# A nanobody against a Bacteroidota IPExxxVDY family protein

A surface that mixes exposed backbone, charged side chains and scattered hydrophobic groups is awkward to bind, because every polar group stripped of water needs a new partner. This site on an IPExxxVDY family protein from Bacteroidota posed that problem to a 126-residue nanobody. The structures and binding outcomes described here were all computed, and none was measured.

Target: MKKVYKLAFEDFDAEEYSLIAIHSGLEAYRLAYFINRELNIRLEKCPKDVAYTVEQGKATFNRYIYEDEVNNAEWNLLENKDTALSTAADTTLFGSSGISVSIYLLPEYKNADYLLKVENAEGVDKAVQLLDGIQHIRAAYTIDTHRLRSKNNLIF

Starting nanobody: QVQLVESGGGPVEAGGSLRLSCAASGRTLSRYNTAWFRQAPGKEREFLSVLSWNGRSSSIADSVKGRFTMSRDPAKITVYLQMNGLKPEDTAVYYCAAAERGIVFGYSPGVGDYDWGQGTQVTVSS

In silico complex, binder last:
Amino acid sequence: MKKVYKLAFEDFDAEEYSLIAIHSGLEAYRLAYFINRELNIRLEKCPKDVAYTVEQGKATFNRYIYEDEVNNAEWNLLENKDTALSTAADTTLFGSSGISVSIYLLPEYKNADYLLKVENAEGVDKAVQLLDGIQHIRAAYTIDTHRLRSKNNLIF
Amino acid sequence: QVQLVESGGGPVEAGGSLRLSCAASGRTLSRYNTAWFRQAPGKEREFLSVLSWNGRSSSIADSVKGRFTMSRDPAKITVYLQMNGLKPEDTAVYYCAAAERGIVFGYSPGVGDYDWGQGTQVTVSS
């Protein structure tokens, strides 16, 4: 009887992705279009957003995904912020600026509008250079994932 | 909903090792993000580790990094938590949890759409 023990176990001690912060005022679908054109990839809107529930409320973050089957790589463009009404308050008062709650996928990088998570791909430095050339991207840079406190928020 | 069963807990001496297992009844975990949590007596449930459904991304809590390792068999039937260098403060009930793709595990496990196992007791003696 052939046993599955011949297959290697997946080792989860190492983080095997790169993370790029992107500062842009574009809406996600427009940003994805320009990224696709410049990086020659095919980000597509994922039918399900990334969902994250905290005591302050439930957030969803738009997600665009590209599966690169040739290189066994995966690209994810993610919104970093969702604004939700506080679930801790029974009242929803229009005109009160204190009612809205911002929930971040990566709170330690609140200024980043988007995150580009790249699994199992080479050429991330080239990708950052190309992203810097896109009109309406104010900044693009790699995030050191080893120092993140919110690492589990990037597992979806 | 997925029914999860943990196993592999028990008594162990300080400095020792244990390997916990978690499997879903009658199905694989291939479509689920999976996580390990623990709850010590009188404390809140604590996040330990998470693995993405596709196996490409993971995270581990700083408090156990270097001592605990999460893994999954190639058929995606069982997830494991290898625990080395165990200390008395690791004494707790250890829980496996599962959530569908796209759902992020929070650090406060009483919130969110997760399926939980019943837990397995780990007791580390000095």

Numbering runs sequentially along each chain, with no antibody scheme. In the starting model, the nanobody's CDR3 made backbone hydrogen bonds to target A51, on a strand, while CDR2 reached the target's C-terminal region around N152 and I155. Each trial was made from the best design so far and compared with it.

## CDR2 and the flank of CDR3

Trial 1 made two CDR2 replacements, V to L at position 50 and R to H at position 56. The valine had rested against target N152 and I155, while the arginine hydrogen-bonded to target N72 and lay against E119. Predicted affinity was essentially unchanged, and neither replacement was kept. The leucine met the same partners as the valine, and the histidine hydrogen-bonded to target E119, apparently trading one polar contact for another.

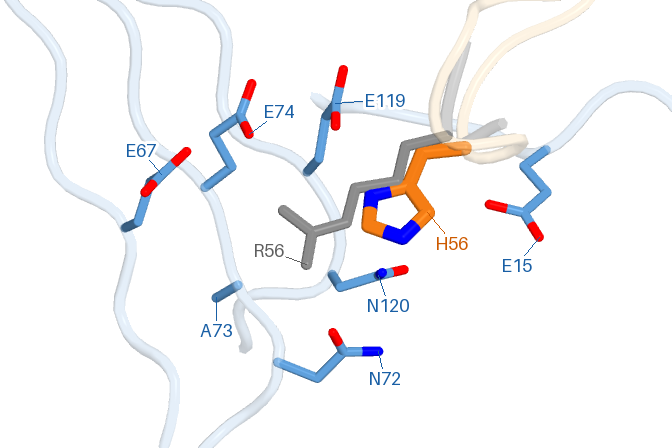
R to H at position 56 near target N72 and E119, with the old side chain gray, the new one orange and target residues blue. Throughout, dashed lines are the polar contacts of just the one model drawn; a bond that most other predictions lack is treated as absent in the text.

Trial 2 combined T to V at position 34, in CDR1, with V to L at position 111, in CDR3. The threonine had no persistent target contact, and the valine only grazed target T53. The variant was predicted to bind better and became the best design so far. Position 34 still made no lasting contact, but the leucine settled against target T53 and V54. Its longer reach is a plausible explanation, although the replacements were not separated.

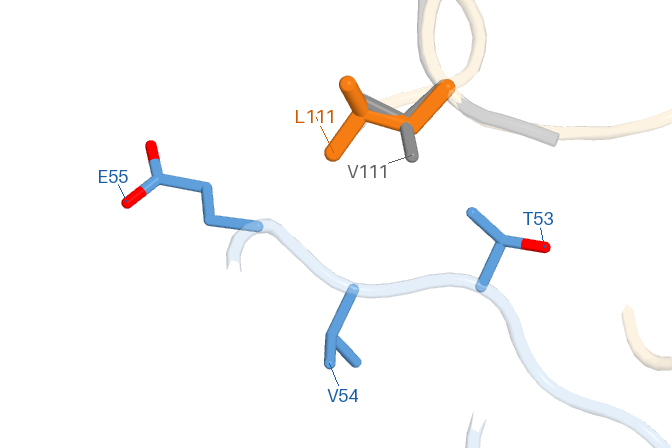
V to L at position 111 beside target T53, V54 and E55.

Trial 3 introduced S to N at position 57, V to L at position 104 and G to L at position 106. The serine had touched target Y17 and hydrogen-bonded to K117 and E119. The valine had paired its backbone with target A51 and contacted Y52 and N153, while the glycine skimmed Y52 and N152. This design scored far below the best so far. No reliable pose emerged, so there were no new contacts to read. All three side chains grew, which suggests crowding without identifying where.

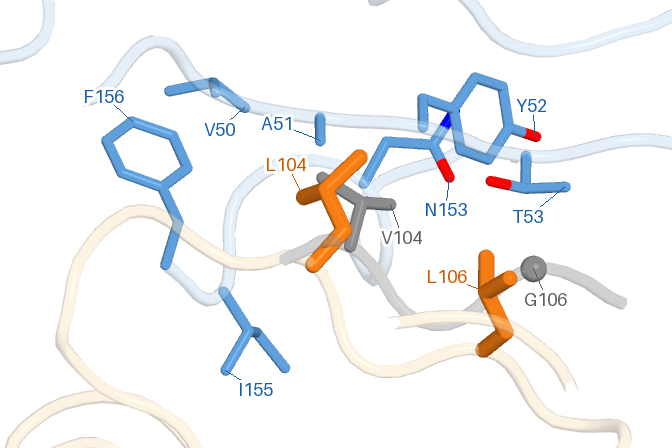
V to L at position 104 and G to L at position 106 near target A51, Y52 and N153.

## Around the target's C-terminus

In trial 4 the replacement was N to P at position 33, a CDR1 residue lying against target F156. Predicted affinity decreased. The proline still touched F156, and new hydrogen bonds appeared elsewhere, but nanobody R56 lost its bond to the backbone of target N72. The contacts do not clearly explain the result; proline may have constrained CDR1 unfavorably.

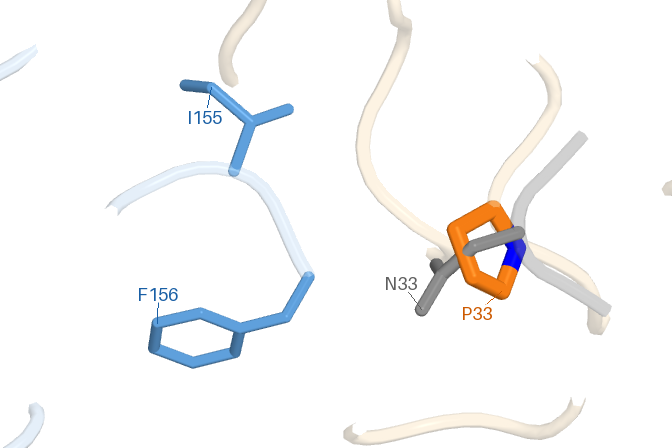
N to P at position 33 beside target I155 and F156.

Trial 5 changed S to Q at position 59, where the CDR2 serine had leaned on target K151. The variant was expected to be a much weaker binder. Glutamine touched more of the target, reaching K151, N152 and I155, so its long polar side chain may have been squeezed in without a good hydrogen-bonding partner.

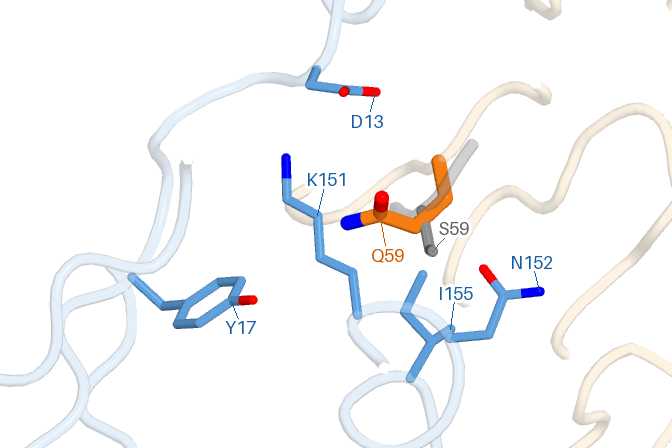
S to Q at position 59 near target K151, N152 and I155.

## The strand and the neighboring helix

Trial 6 brought together V to T at position 34, V to I at position 104 and Y to P at position 107. Position 34 had no regular partner. The valine at 104 had bonded to the backbone of target A51 and touched Y52 and N153, and the tyrosine had hydrogen-bonded to target N152 and the backbone of R149. Predicted affinity increased, and all three replacements were carried forward, restoring the original threonine.

The isoleucine preserved the backbone bond and both packing partners while adding target V50. The proline gave up the tyrosine's hydrogen bonds and lay against target Y52 and V54, although nanobody L111 lost touch with V54. Closer nonpolar packing along the strand probably helped, but no one replacement can take the credit.

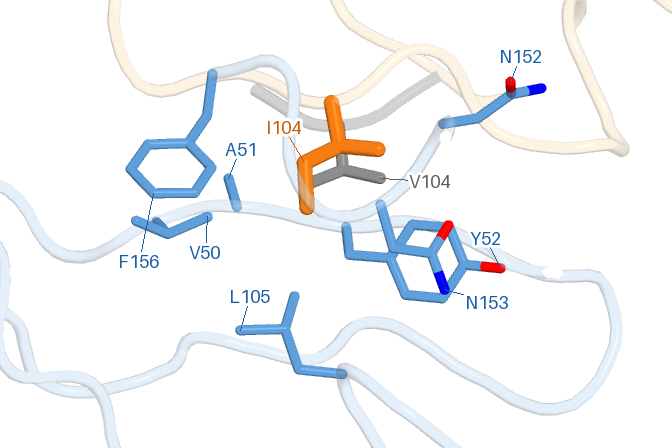
V to I at position 104 among target V50, A51, Y52 and N153.

Trial 7 changed S to T at position 59. In this background the serine touched target N152 and hydrogen-bonded to it. The variant scored above its parent and took over as the best design so far. Threonine retained the hydrogen bond and extended the packing to target K151 and I155. Glutamine had reached the same three residues, so the likely difference was fit: threonine adds just a methyl group and keeps the hydroxyl close to the backbone.

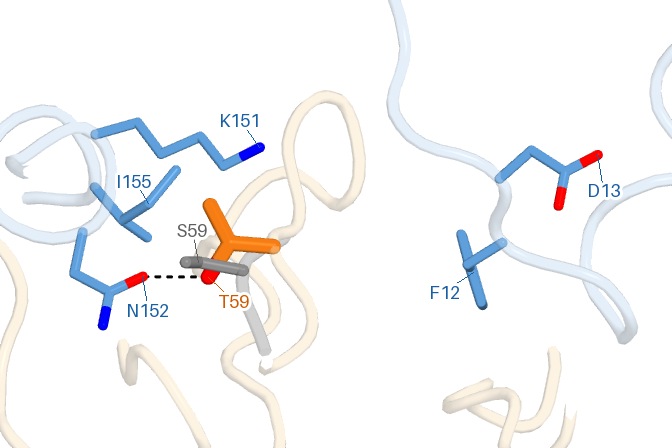
S to T at position 59 against target K151, N152 and I155.

## CDR3 along the strand

Trial 8 replaced G with H at position 106, where the glycine made only glancing contact with target Y52 and T53. The design was predicted to bind worse. Histidine lay against target Y52 and V54, and nanobody P107 lost both of those contacts. The ring seems to have displaced a neighbor that was already covering that surface.

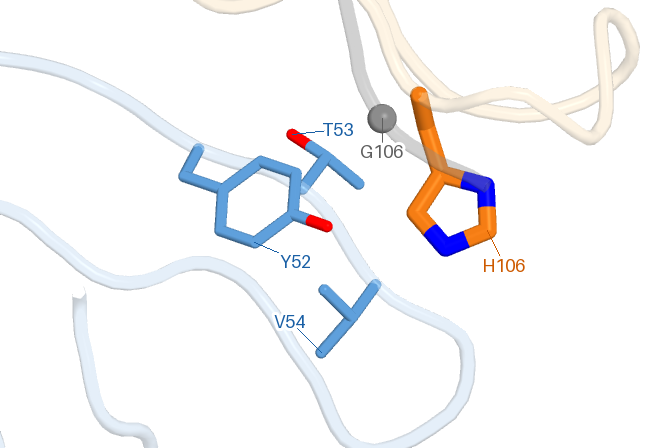
G to H at position 106 beside target Y52, T53 and V54.

Trial 9 paired I to M at position 104 with G to H at position 106. The isoleucine had sat among target V50, Y52 and N153, bonded to the A51 backbone, and the glycine had brushed Y52 and T53. Predicted affinity was much lower. Methionine kept the isoleucine's partners and histidine touched Y52, but nanobody P107 again lost its packing, and nanobody R101 lost a salt bridge to target E74. Since the drop exceeded that for histidine alone, methionine probably added a cost.

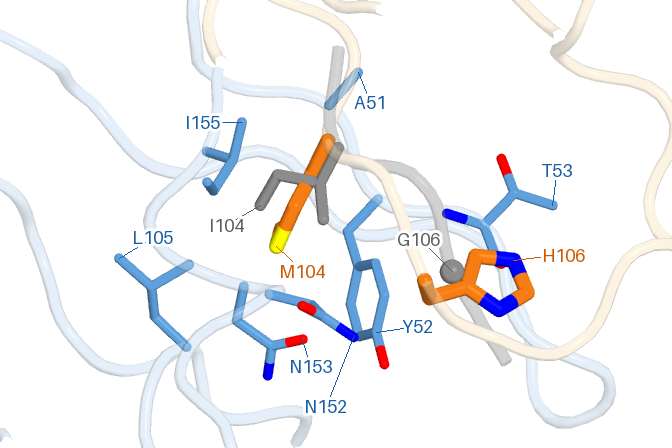
I to M at position 104 and G to H at position 106 near target A51, Y52 and N153.

In trial 10, I to M at position 104 came with D to Y at position 113. The isoleucine had occupied its site by target Y52; the aspartate, salt-bridged to target K58 in the starting model, no longer had a stable contact. The pair scored far below the best design so far. The complex could not be modelled with confidence, leaving the cause unresolved.

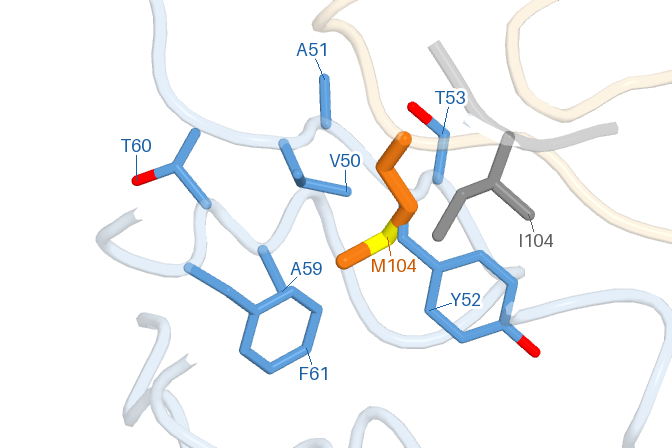
I to M at position 104, laid onto the earlier design's pose, near target V50, A51 and Y52.

Trial 11 combined G to H at position 106, which had grazed target Y52 and T53, with D to Y at position 113, which had no consistent partner. Predicted affinity fell sharply. Histidine touched target Y52 and tyrosine reached T53, while nanobody P107 once more lost Y52 and V54. The result was poorer than with histidine alone, suggesting that the added bulk or lost charge at 113 also hurt.

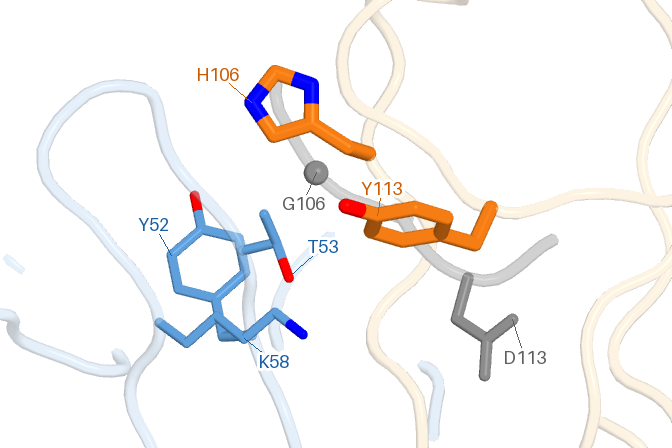
G to H at position 106 and D to Y at position 113 near target Y52, T53 and K58.

Trial 12 made T to V at position 34, away from any sustained contact, and I to M at position 104, which had nestled against target V50, Y52 and N153. A much weaker binder was predicted. Methionine reached on to target F61 and L105, while nanobody N54 and R56 lost hydrogen bonds to target E119 and N72, respectively. Valine at 34 had been compatible with an earlier gain, making methionine the likelier cause.

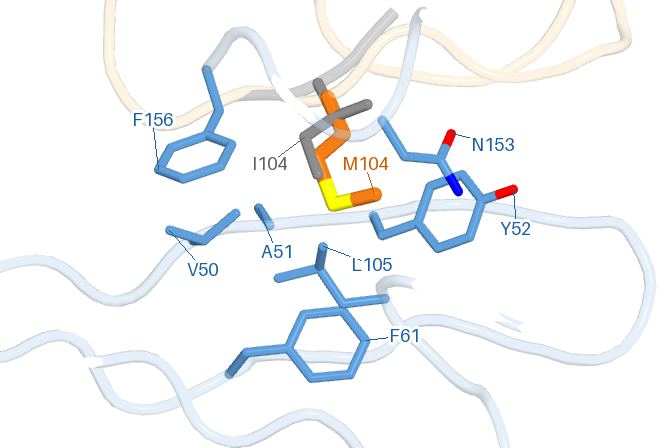
I to M at position 104 among target V50, Y52, F61 and L105.

## Across CDR2 and CDR3

Trial 13 introduced W to F at position 53, T to E at position 59 and P to Y at position 107. The tryptophan had hydrogen-bonded to the backbone of target F156, the threonine had bonded to N152 between K151 and I155, and the proline had covered Y52 and V54. The variant was predicted to bind far worse.

The pose shifted. Phenylalanine, lacking the indole NH, hardly reached target F156. Glutamate kept the threonine's neighbors without the hydrogen bond, and tyrosine returned to target R149 and N152. Nanobody N54 and R56 also lost their polar links to target E119. The erosion of CDR2's hydrogen bonds may explain the drop, though the three effects cannot be separated.

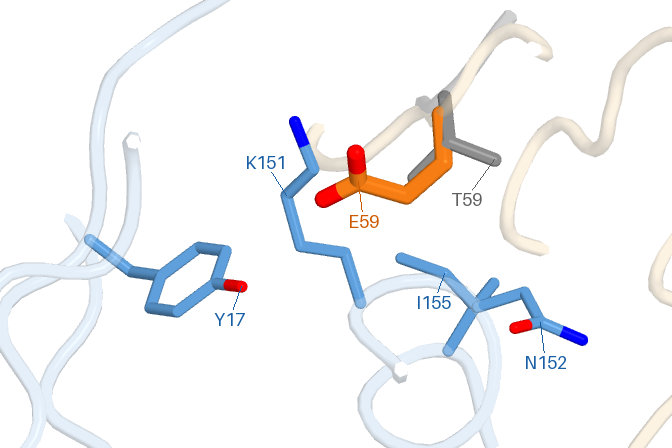
T to E at position 59 near target K151, N152 and I155.

## The site beside target Y52 and its surroundings

Trial 14 changed only I to M at position 104, where isoleucine had met target V50, Y52 and N153 and the A51 backbone. Predicted affinity decreased steeply, showing that this replacement sufficed for a large loss. Methionine kept the backbone bond and spread toward target F61, L105 and F156, but left V50. Nanobody T59 lost its hydrogen bond to target N152, and nanobody R101 its salt bridge to E74. Isoleucine's branch next to the backbone favors an extended strand, and may have held the loop in a way that flexible methionine could not.

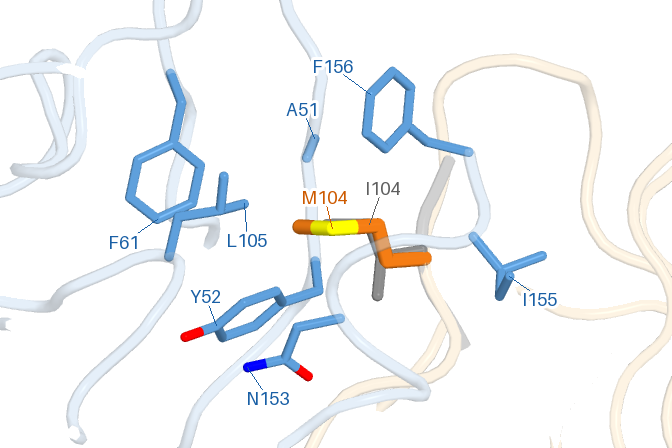
I to M at position 104 among target Y52, F61, L105 and F156.

Trial 15 combined T to V at position 34, I to M at position 104 and G to H at position 106. The threonine had no settled contact, the isoleucine had been backbone-bonded to target A51, and the glycine had skirted Y52 and T53. The design scored far below the best so far. Methionine still found hydrophobic neighbors but lost the A51 bond, and histidine took target Y52 as nanobody P107 lost its packing, consistent with a poorly seated CDR3.

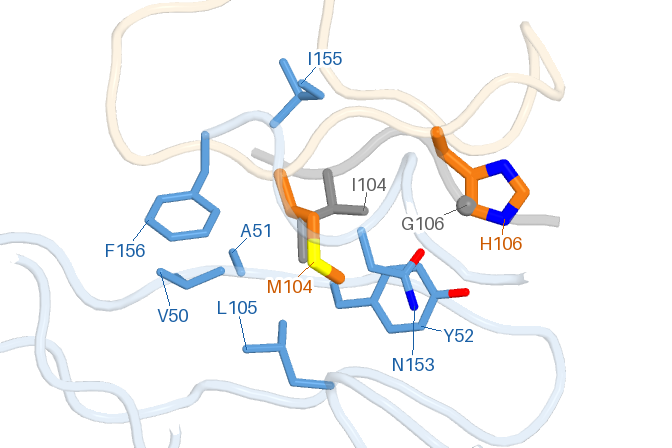
I to M at position 104 and G to H at position 106 near target V50, Y52 and L105.

Trial 16 joined I to M at position 104, G to H at position 106 and D to Y at position 113. The old residues had, respectively, pressed against target Y52 and its neighbors, grazed the strand, and lacked a steady partner. Predicted affinity was far lower. No dependable pose was obtained, though the first two replacements had each been costly alone.

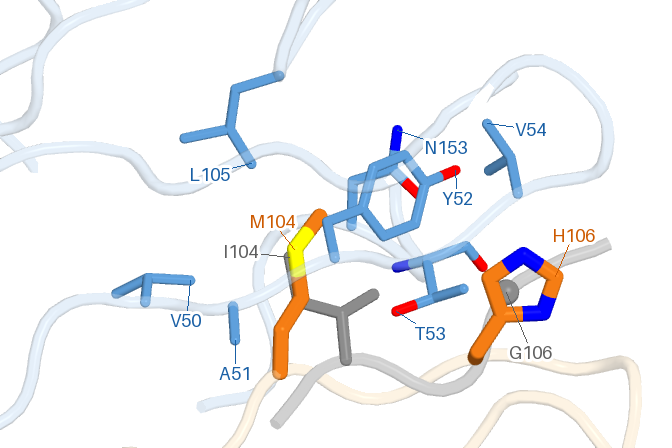
I to M at position 104 and G to H at position 106 along target V50 to V54.

Trial 17 paired I to M at position 104, the residue beside target V50, Y52 and N153, with Y to D at position 114, which had no enduring contact. The variant was expected to be a much weaker binder, and its placement on the target was uncertain. Methionine could account for the loss, so little can be inferred about position 114.

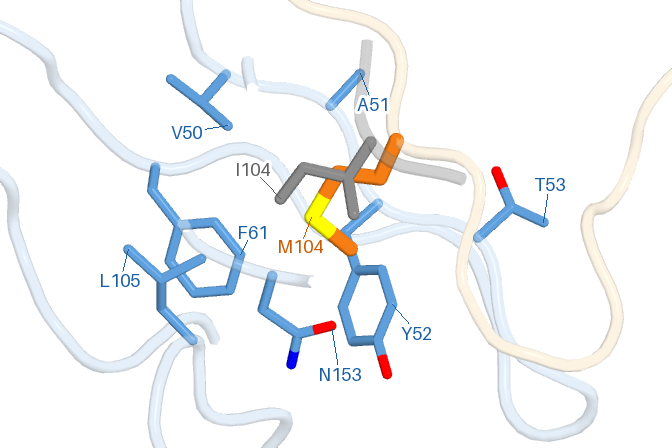
I to M at position 104, laid onto the earlier design's pose, near target V50, Y52 and N153.

## The whole interface

The best design overall came from trial 7. It differed from the start by S to T at position 59, V to I at position 104, Y to P at position 107 and V to L at position 111. It was predicted to bind far better than the starting nanobody, with a confidently modelled interface.

Final nanobody: QVQLVESGGGPVEAGGSLRLSCAASGRTLSRYNTAWFRQAPGKEREFLSVLSWNGRSSTIADSVKGRFTMSRDPAKITVYLQMNGLKPEDTAVYYCAAAERGIIFGPSPGLGDYDWGQGTQVTVSS

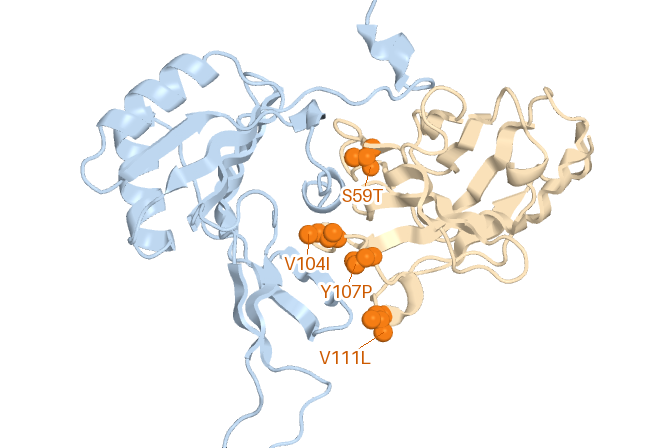
The final complex, with the target pale blue, the nanobody pale orange and side chains that differ from the start as orange spheres.

The predictions favored a CDR3 that paired with the backbone of target A51 through positions 102 and 104 and covered the strand with compact nonpolar side chains. That meant isoleucine at 104 against target V50, Y52 and N153, glycine at 106, and proline at 107 over Y52 and V54. Leucine at 111 ended up against target E55; like the proline, it was introduced only alongside other replacements. In CDR2, position 59 favored threonine, small enough to fit by target K151 and I155 while hydrogen-bonding to N152.

Polar contacts surrounded this core: nanobody W53 to the target F156 backbone, nanobody N54 and R56 to target E119, R56 also to target N72, nanobody E100 to target K48, and nanobody R101 to target E67 and E74. The predictions argued against methionine at 104, histidine at 106, long polar side chains at 59, proline at 33 and probably tyrosine at 113. They favored small additions that left neighboring contacts intact over larger side chains that simply touched more of the target.